Reading the interface of a minibinder against a YbgA family protein

The starting design is a 63-residue minibinder that lays two helices across a helical face of a YbgA family protein from Gracilibacillus oryzae.

Target: MMAQKRGRNAMEDHAFLFYKKWIEKDYENLKETPSAANLVQFQTRHKYLFMALQPAIQKQIGRMIAGWNSDSLNQMDERITNMLAEKPSRGSVANSLMHMFGYFRNELAERQKREFLDSVEKYRSGLLEIELILKQLKEWAESYDEDYLNRQSIFSILDT

Starting design: QTPEEEQQELLEEILELYRELDEAEEEEEEDEDEYDEEADDEEEELQMRLEKKIEEFLRAISR

Modelled complex:
Amino acid sequence: MMAQKRGRNAMEDHAFLFYKKWIEKDYENLKETPSAANLVQFQTRHKYLFMALQPAIQKQIGRMIAGWNSDSLNQMDERITNMLAEKPSRGSVANSLMHMFGYFRNELAERQKREFLDSVEKYRSGLLEIELILKQLKEWAESYDEDYLNRQSIFSILDT
Amino acid sequence: QTPEEEQQELLEEILELYRELDEAEEEEEEDEDEYDEEADDEEEELQMRLEKKIEEFLRAISR
Repeated sequence: MMAQKRGRNAMEDHAFLFYKKWIEKDYENLKETPSAANLVQFQTRHKYLFMALQPAIQKQIGRMIAGWNSDSLNQMDERITNMLAEKPSRGSVANSLMHMFGYFRNELAERQKREFLDSVEKYRSGLLEIELILKQLKEWAESYDEDYLNRQSIFSILDT
Repeated sequence: QTPEEEQQELLEEILELYRELDEAEEEEEEDEDEYDEEADDEEEELQMRLEKKIEEFLRAISR
């Protein structure tokens, strides 16, 4: 029996399983009532989670919104299947965390920025769980009224 | 203007911004052997406009 790769370099198992279940459920809802408006809402809820899981696929979904047509659900099935086929690297997750951090560039003191960057590097190294960093980002999103971030499903793991 | 008309206008603007963003990303891929700072700035501005318009849309449909 081959040992499975032990992912200090990958997203934590518990986080990936939680997000996979969440996306699968939400995608089933989208398929029941497909429309450009519902696809935009679906993409919006998951923007930073998709960027964490598979940034190339996140971009592909954006292109599908731009060219929505009668074949789009078949293409979306493939994109979602590939999105959830394997755990992302911690590097990919960290990239998404850094994009969210960018919303606060003009609000944070230099010490706060440095401490956050140190936390992301510890995450890349397997020394922190994603929830610690997400808690900080969520507190900032609430404090600075960043509605776009407050809607993000990547934060949903904090409600467990 | 009715709420439904407002929602439709916002959605159309969002779809157009997605098309513009897709075009900006294609140009970036063609020039990948050298960093194009102007193309990155255009994509970033379009992304910010898209997010702002999406928030307007979400607020409109939640009323």

The binder's first helix runs past target Ala37, Val40, Arg63 and Ala66, and its second past target Gln41, Thr44, Tyr103 and Asp147 to Arg151. Every structure and binding effect here is a computer prediction, not a measurement. Edits always belong to the binder, and each mutant is made from, and compared with, the template, the best design so far.

Problem. Leu11 rests on target Ala37, Gln8 has no steady partner, and Gln47 grazes target Lys47. Should we expect Gln8→Ala + Leu11→Phe + Gln47→Asp to change binding?

Solution. Yes, for the worse, by prediction, and the mutant has no reliable placement. Phenylalanine may crowd the surface around Ala37, but no edit is tested alone.

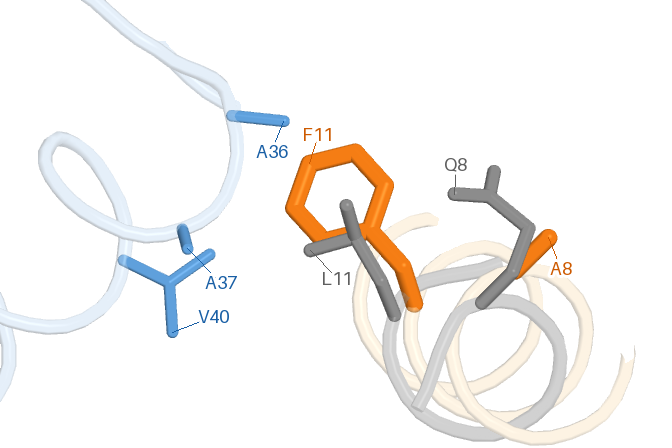
Leu11→Phe and Gln8→Ala near target Ala36, Ala37 and Val40, with old side chains gray, new ones orange and target residues blue. Here and below, any dashes link polar atoms that lie close in one sampled model; the text counts only contacts that most of the models share.

Problem. Glu51 hydrogen-bonds to target Tyr103 and touches Tyr148. Glu55 sits against target Asp147, bonds to the Tyr148 backbone and pairs with Arg151, while Arg59 has no steady partner. Would Glu51→Lys + Glu55→Trp + Arg59→Asp bind any differently?

Solution. Yes, more weakly in the prediction, with the pose uncertain. One possible cause is repulsion between the new lysine and target Lys47.

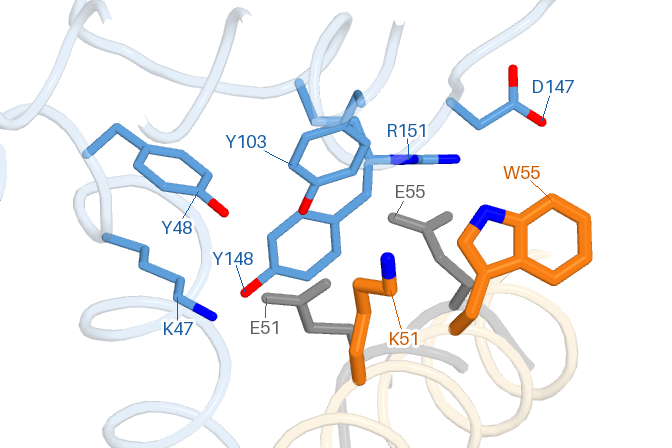
Glu51→Lys and Glu55→Trp near target Lys47, Tyr103, Asp147, Tyr148 and Arg151.

Problem. Ile14 lies on target Val40, and Glu51 on target Tyr103 and Tyr148. Is Ile14→Leu + Glu51→Arg a stronger binder?

Solution. No, it is predicted to be weaker and finds no dependable pose. A positive charge at 51 is again suspect, though leucine may contribute.

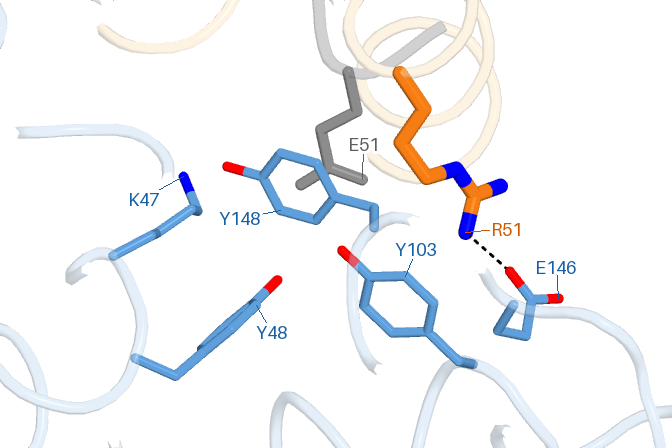
Glu51→Arg near target Lys47, Tyr103 and Tyr148.

Problem. Glu55 has a salt bridge to target Arg151 and a hydrogen bond to the Tyr148 backbone, and lies close to Asp147. Should we expect Glu55→Val to leave binding intact?

Solution. No, predicted binding improves greatly, and this becomes the template. Valine gives up both bonds and packs against target Asp147 and Tyr148. Removing an acid from beside another acid probably outweighs the loss, even though binder Arg59 now approaches the like-charged target Arg151.

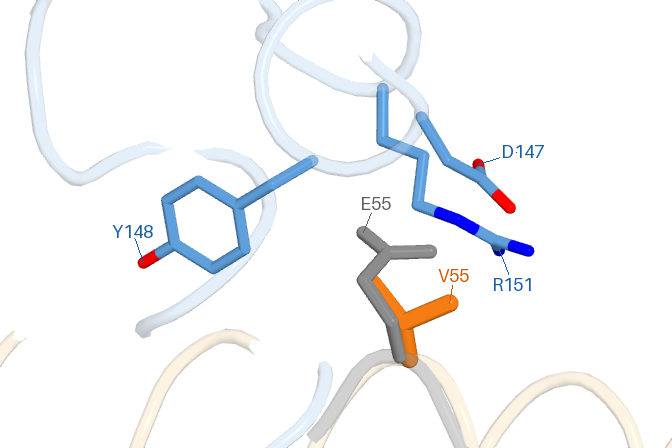
Glu55→Val near target Asp147, Tyr148 and Arg151.

Problem. Ile14 touches target Val40, and Glu25 brushes target Lys59 and Arg63. Would Ile14→Val + Glu25→Thr bind any differently?

Solution. Yes, more strongly by computation, so both edits carry forward. Val14 keeps its partner, Thr25 has none to speak of, and binder Asp22 gains target Ala66 while some other contacts lapse. These shifts do not clearly explain the gain.

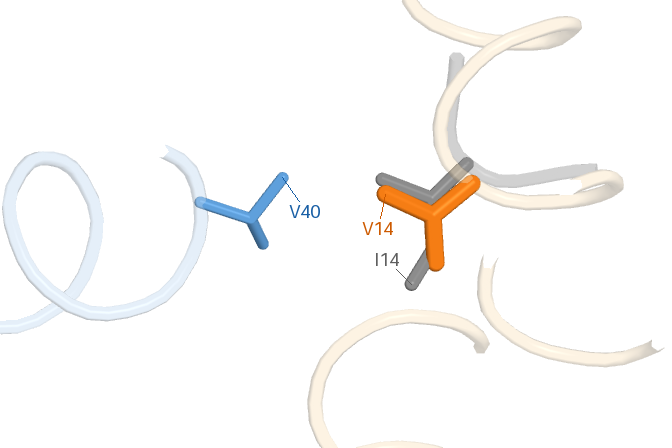
Ile14→Val near target Val40.

Problem. Val14 sits on target Val40, and Gln47 skims target Lys47. Glu51 now forms a salt bridge with that lysine, alongside its contacts with target Tyr103 and Tyr148. Is Val14→Ile + Gln47→Ala + Glu51→Leu a stronger binder?

Solution. No, it is predicted to be much weaker. Ile14 still meets Val40 and Ala47 falls out of contact, while Leu51 keeps only Tyr148. The lost polar bonds at 51 are a plausible cause.

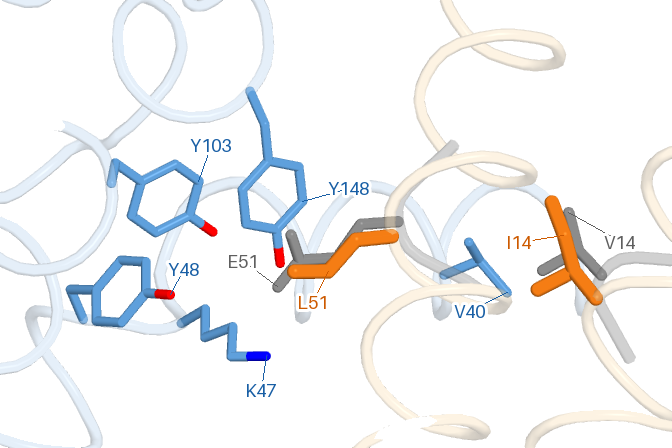
Glu51→Leu and Val14→Ile near target Val40, Lys47, Tyr103 and Tyr148.

Problem. Thr25 makes no steady contact. Should we expect Thr25→Trp to change binding?

Solution. No, predicted binding stays about the same, and the template stands. Tryptophan spreads over target Lys59, Gly62 and Arg63, so there is room, but more contact need not bring a benefit.

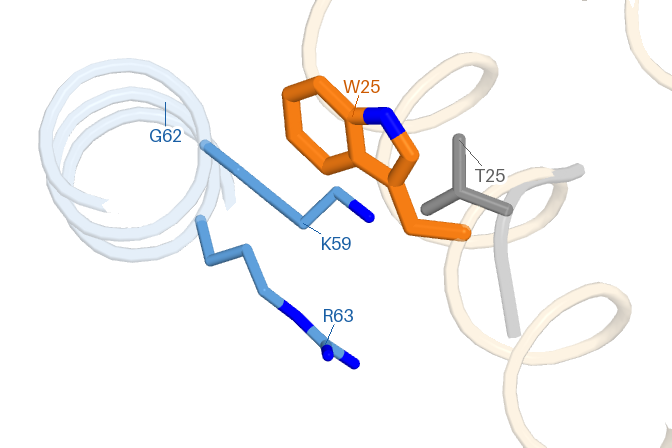
Thr25→Trp near target Lys59, Gly62 and Arg63.

Problem. Arg19 leans on target Ala66, and Glu51 bonds to target Lys47 and Tyr103. Would Arg19→Lys + Glu51→Leu bind any differently?

Solution. Yes, far more weakly in the model. Lys19 retains Ala66, and Leu51 touches Lys47 and Tyr148 but can form neither polar bond. Both mutants carrying Leu51 fall sharply, which points toward that edit without isolating it.

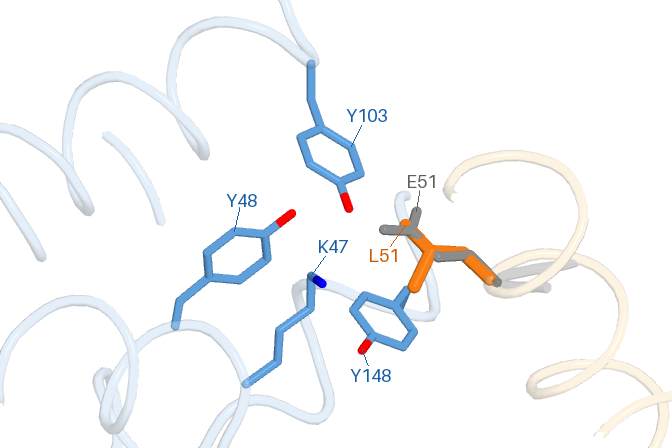
Glu51→Leu near target Lys47, Tyr103 and Tyr148.

Problem. Ile61 packs against target Gln41, and Glu51 holds target Lys47 and Tyr103. Is Glu51→Met + Ile61→Asn a stronger binder?

Solution. No, its computed binding is weaker. Met51 lies against target Tyr103 and Tyr148, and Asn61 scarcely reaches Gln41. Nonpolar packing seems not to replace the carboxylate, although the asparagine may share the blame.

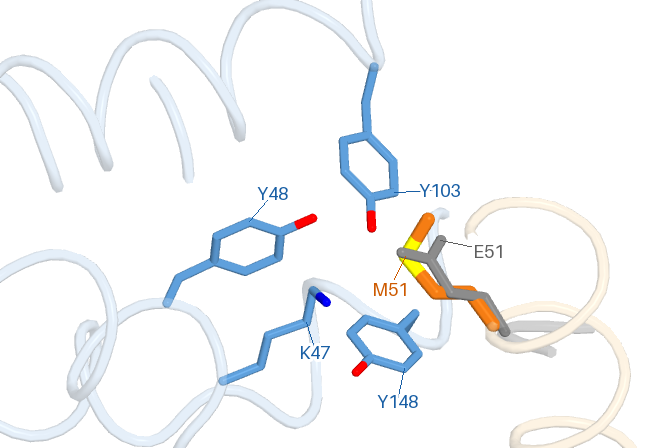
Glu51→Met near target Lys47, Tyr103 and Tyr148.

Problem. Arg19 contacts target Ala66, and Ile61 target Gln41. Should we expect Arg19→Met + Ile61→Val to leave binding intact?

Solution. No, the prediction is much worse. Met19 still covers Ala66, while the shorter Val61 only grazes Gln41. Lost charge or lost reach could matter, but such modest contact changes hardly account for the drop.

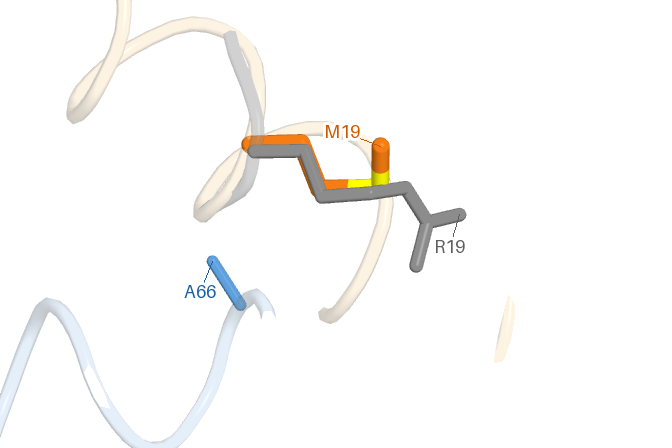
Arg19→Met near target Ala66.

Problem. Tyr18 hydrogen-bonds to target Gln43 and rests on Ile65 and Ala66. Would Tyr18→Leu bind any differently?

Solution. Yes, modelled binding is far weaker. Leucine keeps only Ala66, and binder Asp22 slips off that same residue. The missing ring, the missing hydroxyl or both could be responsible.

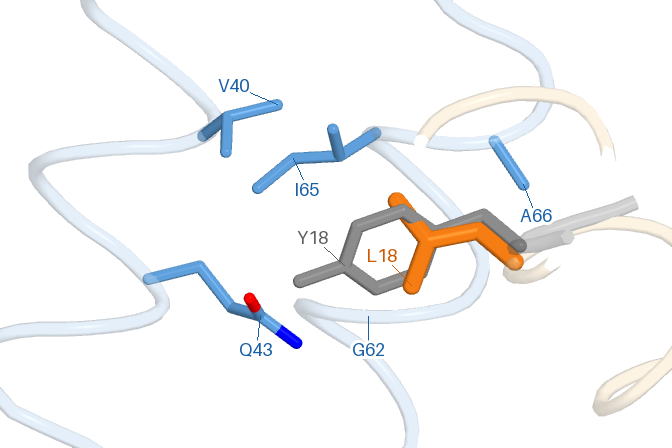
Tyr18→Leu near target Val40, Gln43, Gly62, Ile65 and Ala66.

Problem. Leu58 nestles against target Gln41 and Arg151. Is Leu58→Lys a stronger binder?

Solution. No, it is expected to be much weaker, and it has no trustworthy pose. The edit probably trades good nonpolar packing for a positive charge beside the arginine.

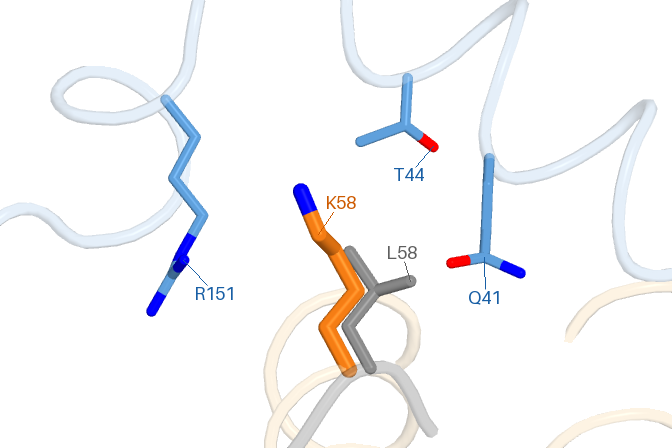
Leu58→Lys near target Gln41, Thr44 and Arg151.

Problem. Val14 meets target Val40, and Leu58 meets target Gln41 and Arg151. Should we expect Val14→Phe + Leu58→Met to change binding?

Solution. Yes, predicted binding falls steeply, and the placement is uncertain. The ring may be too bulky at 14, or methionine may fit less well than branched leucine.

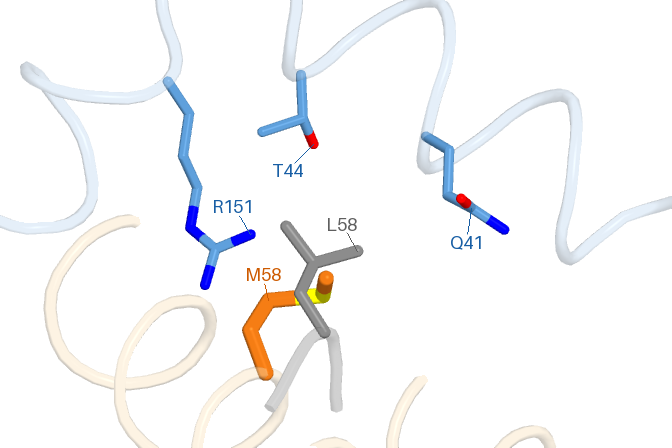
Leu58→Met, with the mutant laid onto the template's pose, near target Gln41, Thr44 and Arg151.

Problem. Arg59 now pairs with target Asp147 while lying near Arg151, which Leu58 touches along with target Gln41. Would Leu58→Asn + Arg59→Lys bind any differently?

Solution. Yes, far more weakly by prediction. Asn58 hydrogen-bonds to Gln41, but binder Lys59 has no steady partner, and binder Val55 leaves target Asp147 and Tyr148. Losing leucine's packing may loosen this whole patch, though both edits are suspects.

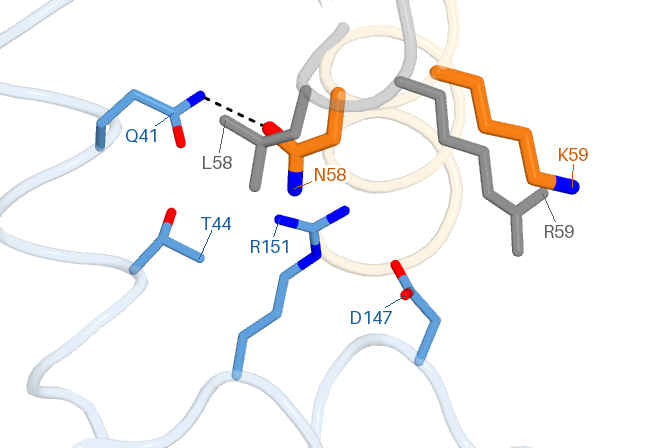
Leu58→Asn and Arg59→Lys near target Gln41, Thr44, Asp147 and Arg151.

Problem. Thr25 has no steady partner, Phe57 touches target Ala37, and Arg59 lies between target Asp147 and Arg151. Is Thr25→Trp + Phe57→Trp + Arg59→Glu a stronger binder?

Solution. Yes, it is predicted to be stronger and becomes the template. Trp25 covers target Lys59, Gly62 and Arg63, while Trp57 spans target Ala37, Val40 and Gln41. Glu59 loses the salt bridge and swaps a like charge at Arg151 for one at Asp147. Since Trp25 alone made little difference, the broader ring at 57 is an appealing but unproven explanation.

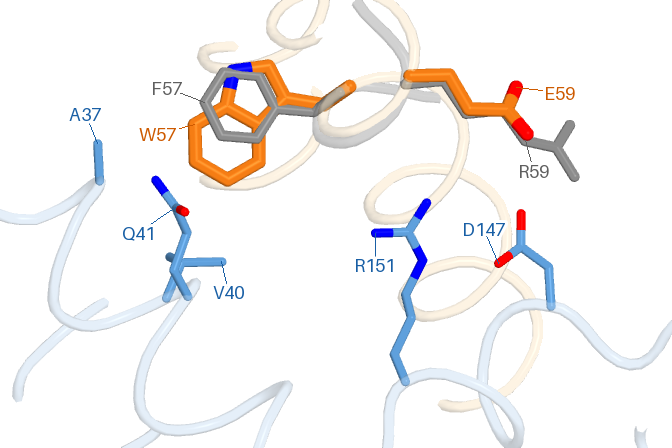
Phe57→Trp and Arg59→Glu near target Ala37, Val40, Gln41, Asp147 and Arg151.

Problem. Tyr18 now packs against target Val40, Gly62, Ile65 and Ala66 and hydrogen-bonds to Gln43. Should we expect Tyr18→Phe to change binding?

Solution. No, computed binding is essentially intact, and the template keeps tyrosine. Phenylalanine preserves the packing without the hydrogen bond. Set beside the leucine result, this suggests that the ring matters more than the hydroxyl.

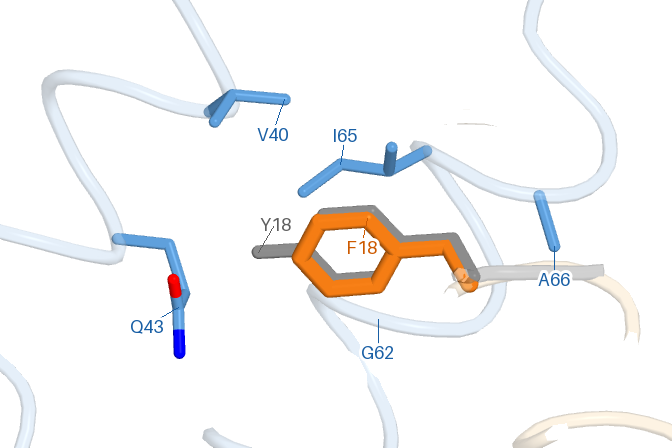
Tyr18→Phe near target Val40, Gln43, Gly62, Ile65 and Ala66.

The best design overall carries Ile14→Val + Glu25→Trp + Glu55→Val + Phe57→Trp + Arg59→Glu. Its interface is modelled confidently, and its predicted binding is far better than the starting design's.

Final design: QTPEEEQQELLEEVLELYRELDEAWEEEEEDEDEYDEEADDEEEELQMRLEKKIVEWLEAISR

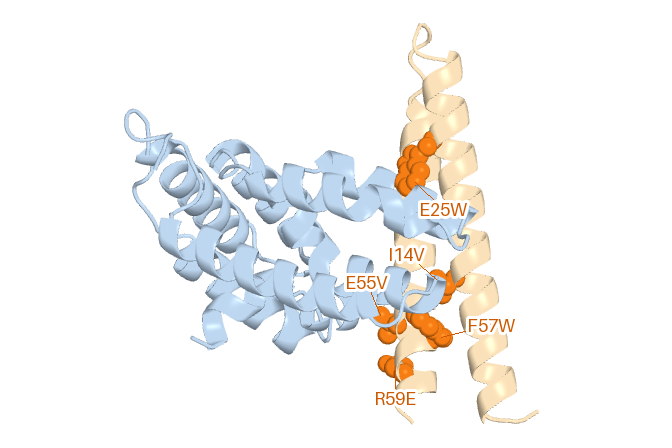
The final complex, with the target pale blue, the binder pale orange and side chains that differ from the start as orange spheres.

What does this target want from a binder? The predictions most clearly favor an aromatic ring at 18 over target Ile65 and Ala66, valine rather than glutamate at 55 beside target Asp147, and leucine at 58 against target Gln41 and Arg151. Evidence from combined edits also favors glutamate at 51, bonded to target Lys47 and Tyr103, compact valine at 14 and tryptophan at 57, with Arg19 and Ile61 retained. Position 25 accepts threonine or tryptophan. The predictions disfavor leucine at 18 and lysine at 58 and, less certainly, basic or nonpolar replacements at 51 and phenylalanine at 11 or 14.